The target is a Rieske domain-containing protein from Bacteroidota.

Target sequence: MKKRFTRYAFCLLITISGTLAPSCESNRGPLIPYVTVNRFLLLYSDLAGMGIGTTMVLHNEGVNGIVLYREADLLFHAYDRTCTQYPEHVAAVVEDSAFFGVFECPVCHSTYLLMNGGEPNSGPARYPLVEYRTSIQGDVLRIYN

Starting minibinder: MSREILEYPLEKFREVVRTAKSLEEADIRFNELLASFYEEFDERTYKEIRSVLTQRFIADHKARRA

Structure prediction before any mutation:
Amino acid sequence: MKKRFTRYAFCLLITISGTLAPSCESNRGPLIPYVTVNRFLLLYSDLAGMGIGTTMVLHNEGVNGIVLYREADLLFHAYDRTCTQYPEHVAAVVEDSAFFGVFECPVCHSTYLLMNGGEPNSGPARYPLVEYRTSIQGDVLRIYN
Amino acid sequence: MSREILEYPLEKFREVVRTAKSLEEADIRFNELLASFYEEFDERTYKEIRSVLTQRFIADHKARRA
């Protein structure tokens, strides 16, 4: 015997399951818009003279520029400069003139510690700067997502 | 156990703070100290050291600027 209301209830459960599809969960992850990043830098040319604990800004990469931080001789971190209070404001973080590796949003004054994973230190931001992948092959640093 | 592994890094950190002649020198020497610990310790231990020392260095830096 076919139960009409049971069949409709089952279809509704399928619809609810489809509403909970992982695609919605997947799309809520990024703090900032996605842009493709695939930059190559020569360790002994482009990065020559970049001291440990210092930064280099790559303008026109990522959402609002990328800041490259050198943690050790062969250890780099590439952060998007976009303040993680996005989309409340769109601003690129800038280096504190008195402290290497501390970056500040000029709008909300959140500070970020590049030496510690880009984690927020003060101000309203609650999330680290978005970090791109880095890899070294031969004498080439690759920055990508 | 964390306290024992941090005693040497904290001693070296305090030496940087005590002997640096400017905030700029302190910044340079602090980052060089962290890089040396990156080479000396395994990744998990280094990250713990880095987190502890970074927070202390920021606090000391702010106190000196005030």

Every structure and binding outcome here is a computational prediction, and none has been measured.

Trial 1 makes the change A35R in the binder's second helix, and the variant is predicted to bind much more weakly than the starting design. A35 rests against target I52 and A72, whereas the arginine variant has no reliably modelled binding position. A long, charged side chain probably cannot fit where a methyl group meets this nonpolar surface.

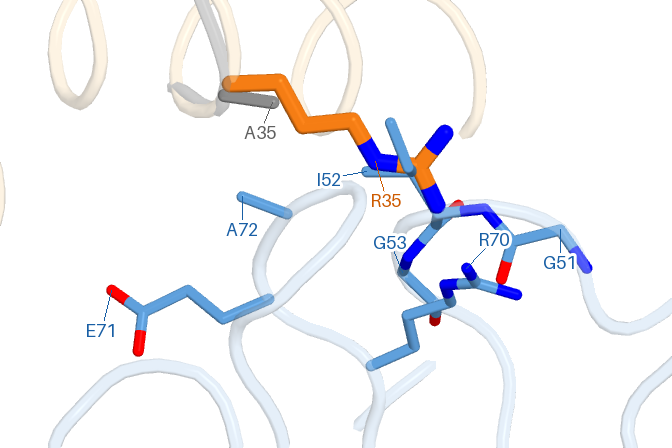
A35R overlaid on the earlier design's pose near target I52 and A72, with the old side chain gray, the new one orange and target residues blue. Each close-up shows one of several predicted models, with close polar atoms joined by dashes; only those that persist from model to model count as bonds in the text.

Trial 2 combines Y38T in helix 2 with R50L in helix 3, and predicted binding is far weaker. Y38 lies against target A72 and L75, while R50 forms a salt bridge with target E71 and a hydrogen bond to N116. Without the aromatic ring and the positive charge, no convincing complex emerges, though either loss could be responsible.

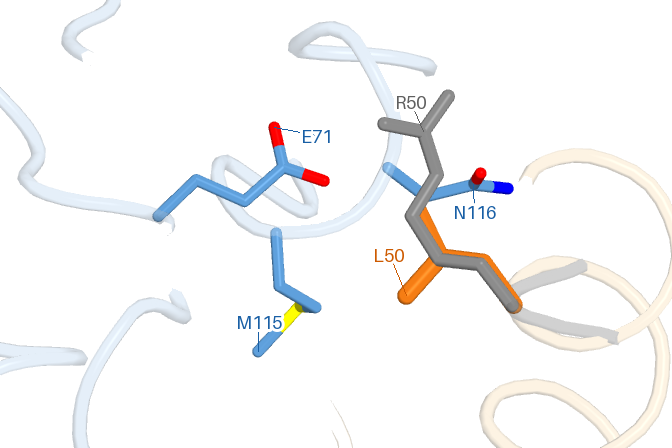
R50L overlaid on the earlier design's pose, beside target E71, M115 and N116.

In trial 3, D27V in helix 2 gives a design predicted to bind more weakly. D27 touches target F100, but the valine variant cannot be placed with confidence. Making this side chain hydrophobic is apparently not enough, despite its aromatic neighbor.

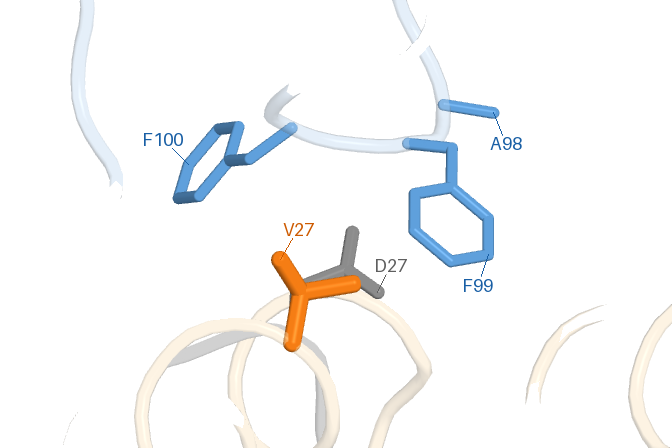
D27V overlaid on the earlier design's pose, beside target A98, F99 and F100.

Trial 4 tries D27N, and the design is predicted to bind much more tightly. Where aspartate only touches target F100, asparagine lies against F99 and F100 and hydrogen bonds to the backbone of A98 and F100. Its amide is similar in size to the carboxylate, but is neutral and can donate hydrogen bonds, which probably suits this loop. Elsewhere, binder R50 gains a hydrogen bond to the target M115 backbone, and binder R65 loses its salt bridge with target D96. The D27N design becomes the current lead.

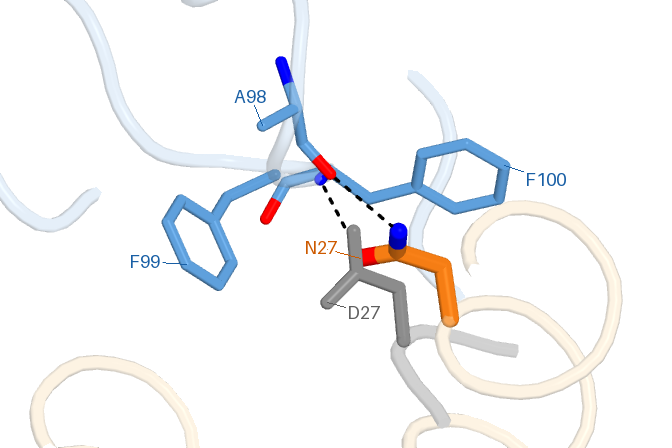
D27N beside target A98, F99 and F100.

With T54S in helix 3, trial 5 is predicted to bind far more weakly than the current lead. Both residues touch target M115, but binder I28, Q55 and F57 lose their contacts with target F100, N121 and F99, respectively. Threonine's extra methyl group may help seat the helix so that these other side chains reach their partners.

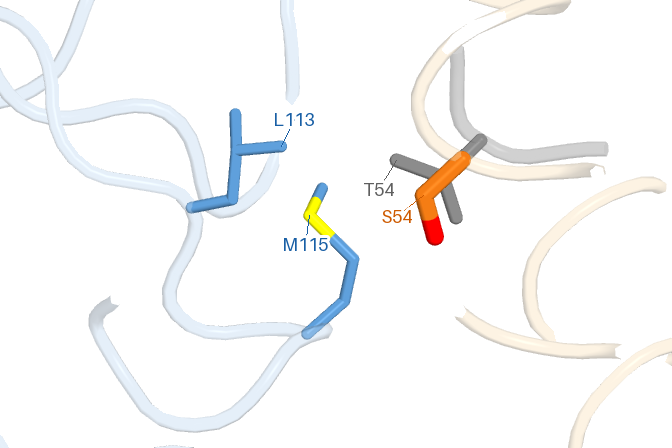
T54S beside target L113 and M115.

Trial 6 pairs N27T with F57I in helix 3, and the result is much weaker predicted binding. T27 still touches target F99 and F100 but lacks asparagine's hydrogen bonds to the backbone. I57 keeps the contact with target F99, though without an aromatic ring. Both losses are plausible causes, and the trial cannot separate them.

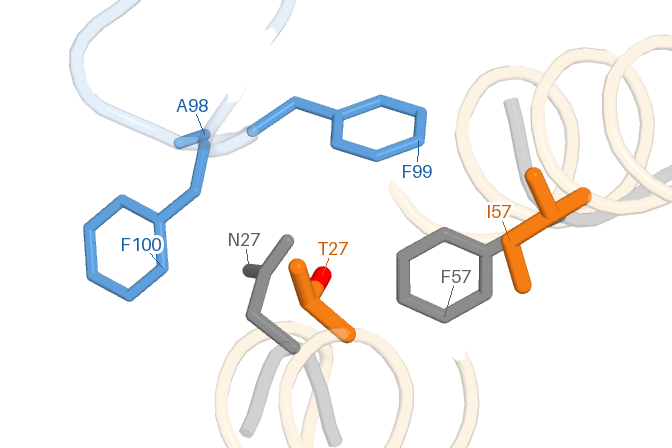
N27T and F57I beside target A98, F99 and F100.

Trial 7 introduces E24K in helix 2 and is predicted to bind more weakly. E24 has no consistent target contact in the current lead, while K24 reaches target F100. Helix 3 regains contacts, including the salt bridge from R65 to target D96, but binder L23 and N27 lose theirs with target A98. The charge reversal may shift how the binder sits, and the added contacts evidently do not compensate.

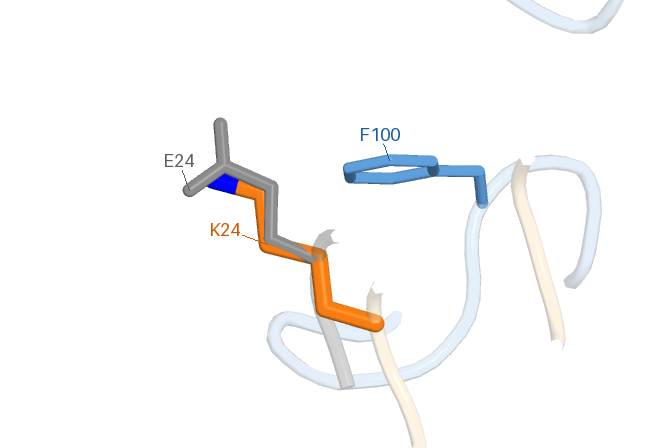
E24K beside target F100.

Trial 8 makes two changes in helix 2, N27D and N31I, and predicted binding weakens. I31 keeps the contacts of N31 with target I52 and G53 and adds F100. D27, however, gives up the hydrogen bonds to the target backbone and the contact with F99. Trial 4 makes the aspartate the likelier cause, while the effect of isoleucine alone is unknown.

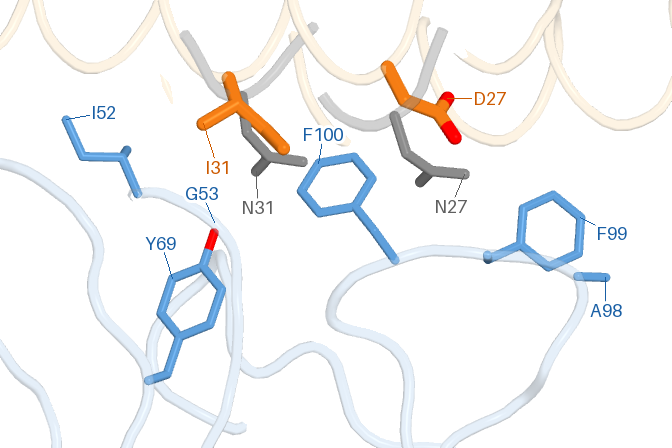
N31I and N27D near target I52, G53, F99 and F100.

Trial 9 brings I58V and H61F into helix 3, and this design is predicted to bind more tightly. V58 keeps the contact with target F99 and adds L113, while F61 lies against target A98 and F99 as histidine does. A less polar ring and a smaller branched residue may fit this hydrophobic patch better, but neither can be credited alone. Binder N27 loses its hydrogen bond to target A98, so that bond appears dispensable. Both changes join D27N in the current lead.

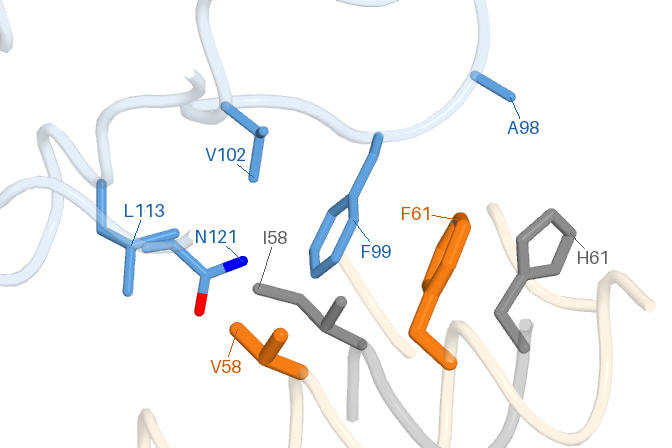
I58V and H61F near target A98, F99 and L113.

In trial 10, P9A in helix 1 leads to tighter predicted binding. Neither residue makes a lasting contact with the target, so the contacts do not explain the gain. Alanine supplies the backbone NH that proline lacks and may steady the binder's own helix. P9A is carried forward in the current lead.

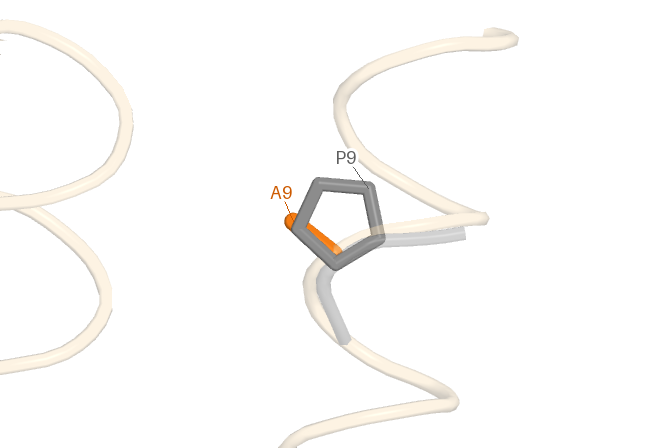
P9A, with no target residue close enough to be drawn.

Trial 11 tests N27E, which is predicted to bind much more weakly. Glutamate retains the contacts with target F99 and F100, including the backbone hydrogen bond, and adds a bond to the G101 backbone. Meanwhile, binder V58 loses target F99 and binder F61 loses target A98. The longer, charged side chain may be costly to bury and may disturb the nearby packing.

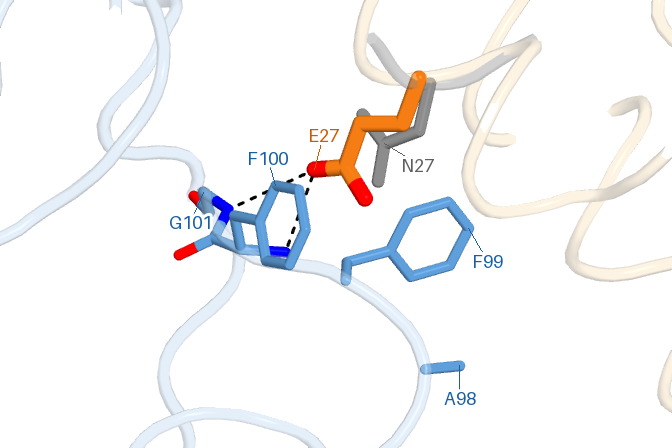
N27E beside target A98, F99, F100 and G101.

Trial 12 places K62R in helix 3, and the variant is expected to bind more weakly. Lysine only grazes target N121 and S122, whereas arginine hydrogen bonds to target T111 and N121. These contacts do not account for the decline, although in general an exposed hydrogen bond gains little over one made with water.

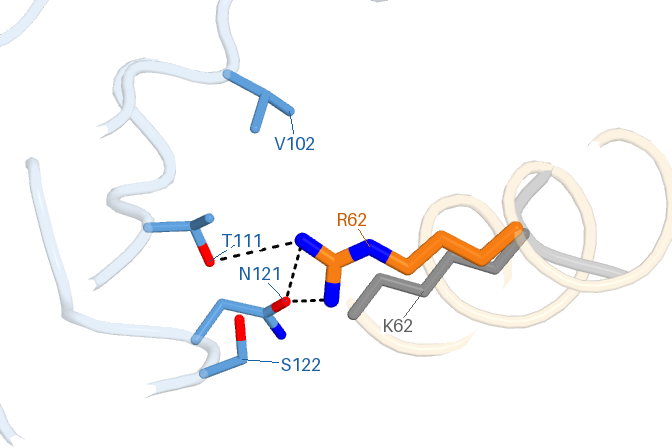
K62R near target T111, N121 and S122.

Trial 13 makes N27D on its own, and predicted binding is far weaker. Aspartate keeps a hydrogen bond to the target F100 backbone but no longer touches F99. Binder E24 and I28 also lose target F100, and binder V58 loses target F99. Together with N27E, this suggests that the loop disfavors a negative charge here even when a hydrogen bond forms.

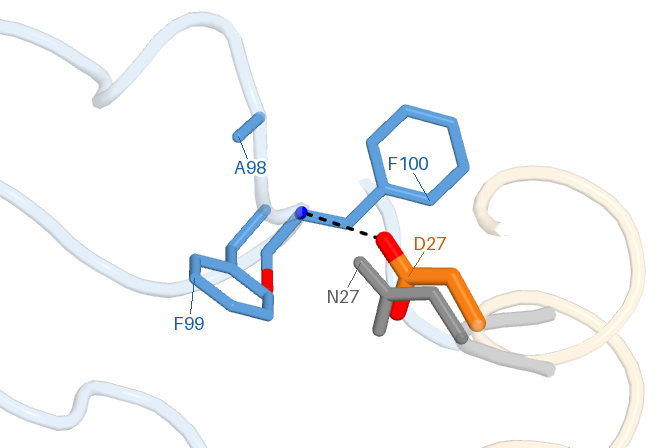
N27D beside target A98, F99 and F100.

In trial 14, the R50A variant is predicted to bind much more weakly. Alanine can supply neither the salt bridge to target E71 nor the hydrogen bond to target N116, and no dependable binding position is found. Because the change is made alone, it points to R50 as an anchor.

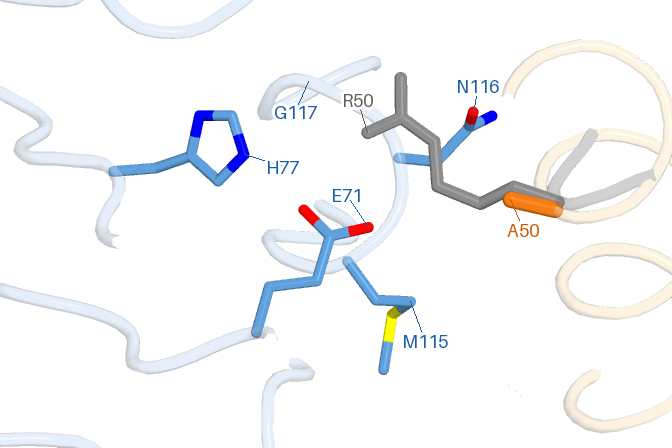
R50A overlaid on the earlier design's pose, near target E71, M115 and N116.

Trial 15 tries R50Y, and again predicted binding falls sharply. Tyrosine offers bulk and a hydroxyl group in place of the arginine that pairs with target E71, yet the binder's placement is uncertain. Every replacement tried here is uncharged, so the site probably needs arginine's positive charge, perhaps along with its flexible reach.

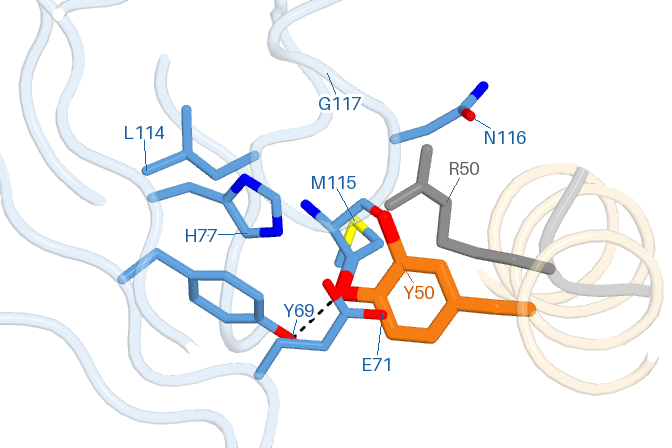
R50Y overlaid on the earlier design's pose, near target Y69, E71, H77 and N116.

Trial 16 makes the change K62L, and the design is predicted to bind about as tightly as the current lead. Lysine's marginal contact with target N121 and S122 disappears, and leucine finds no regular partner. That contact seems to contribute little, and the current lead keeps K62.

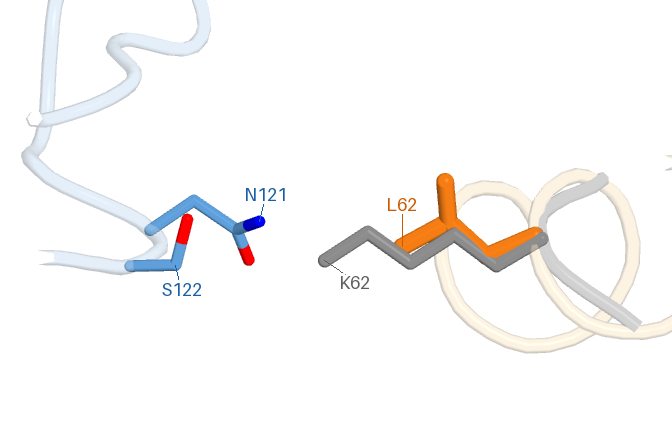
K62L near target N121 and S122.

The best design overall comes from trial 10 and carries P9A, D27N, I58V and H61F. It is predicted to bind much more tightly than the starting design, with a confidently modelled interface.

Final sequence: MSREILEYALEKFREVVRTAKSLEEANIRFNELLASFYEEFDERTYKEIRSVLTQRFVADFKARRA

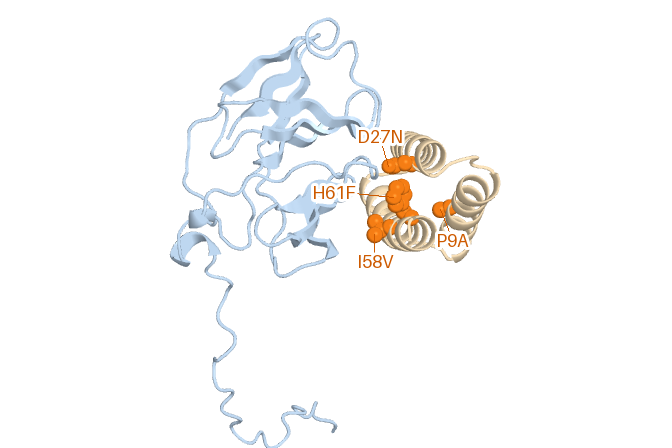
The whole final complex, with the target pale blue, the binder pale orange and side chains that differ from the start as orange spheres.

The predictions favor a binder that surrounds the target's A98, F99 and F100 loop using helices 2 and 3. At binder position 27 they favor asparagine, a neutral amide that hydrogen bonds to the loop backbone, over acidic residues or valine. Threonine also fares poorly there, though it is tested only alongside another change. Nonpolar side chains at binder I28, F57, V58 and F61 complete the packing around the loop.

Across the rest of the interface, the predictions favor arginine at binder position 50, facing target E71 and N116, and threonine over serine at 54, against target M115. Binder position 35 does far better with a small alanine than with arginine against target I52 and A72. Binder Y38 covers target A72 and L75, and binder Y46, Q55 and R65 make polar contacts with target E71, E119 and D96, respectively, although none of these is tested alone.

Away from the interface, alanine is favored over proline at binder position 9. At its edges, the changes to avoid are lysine at binder position 24 and arginine at 62, both of which add contacts yet weaken predicted binding.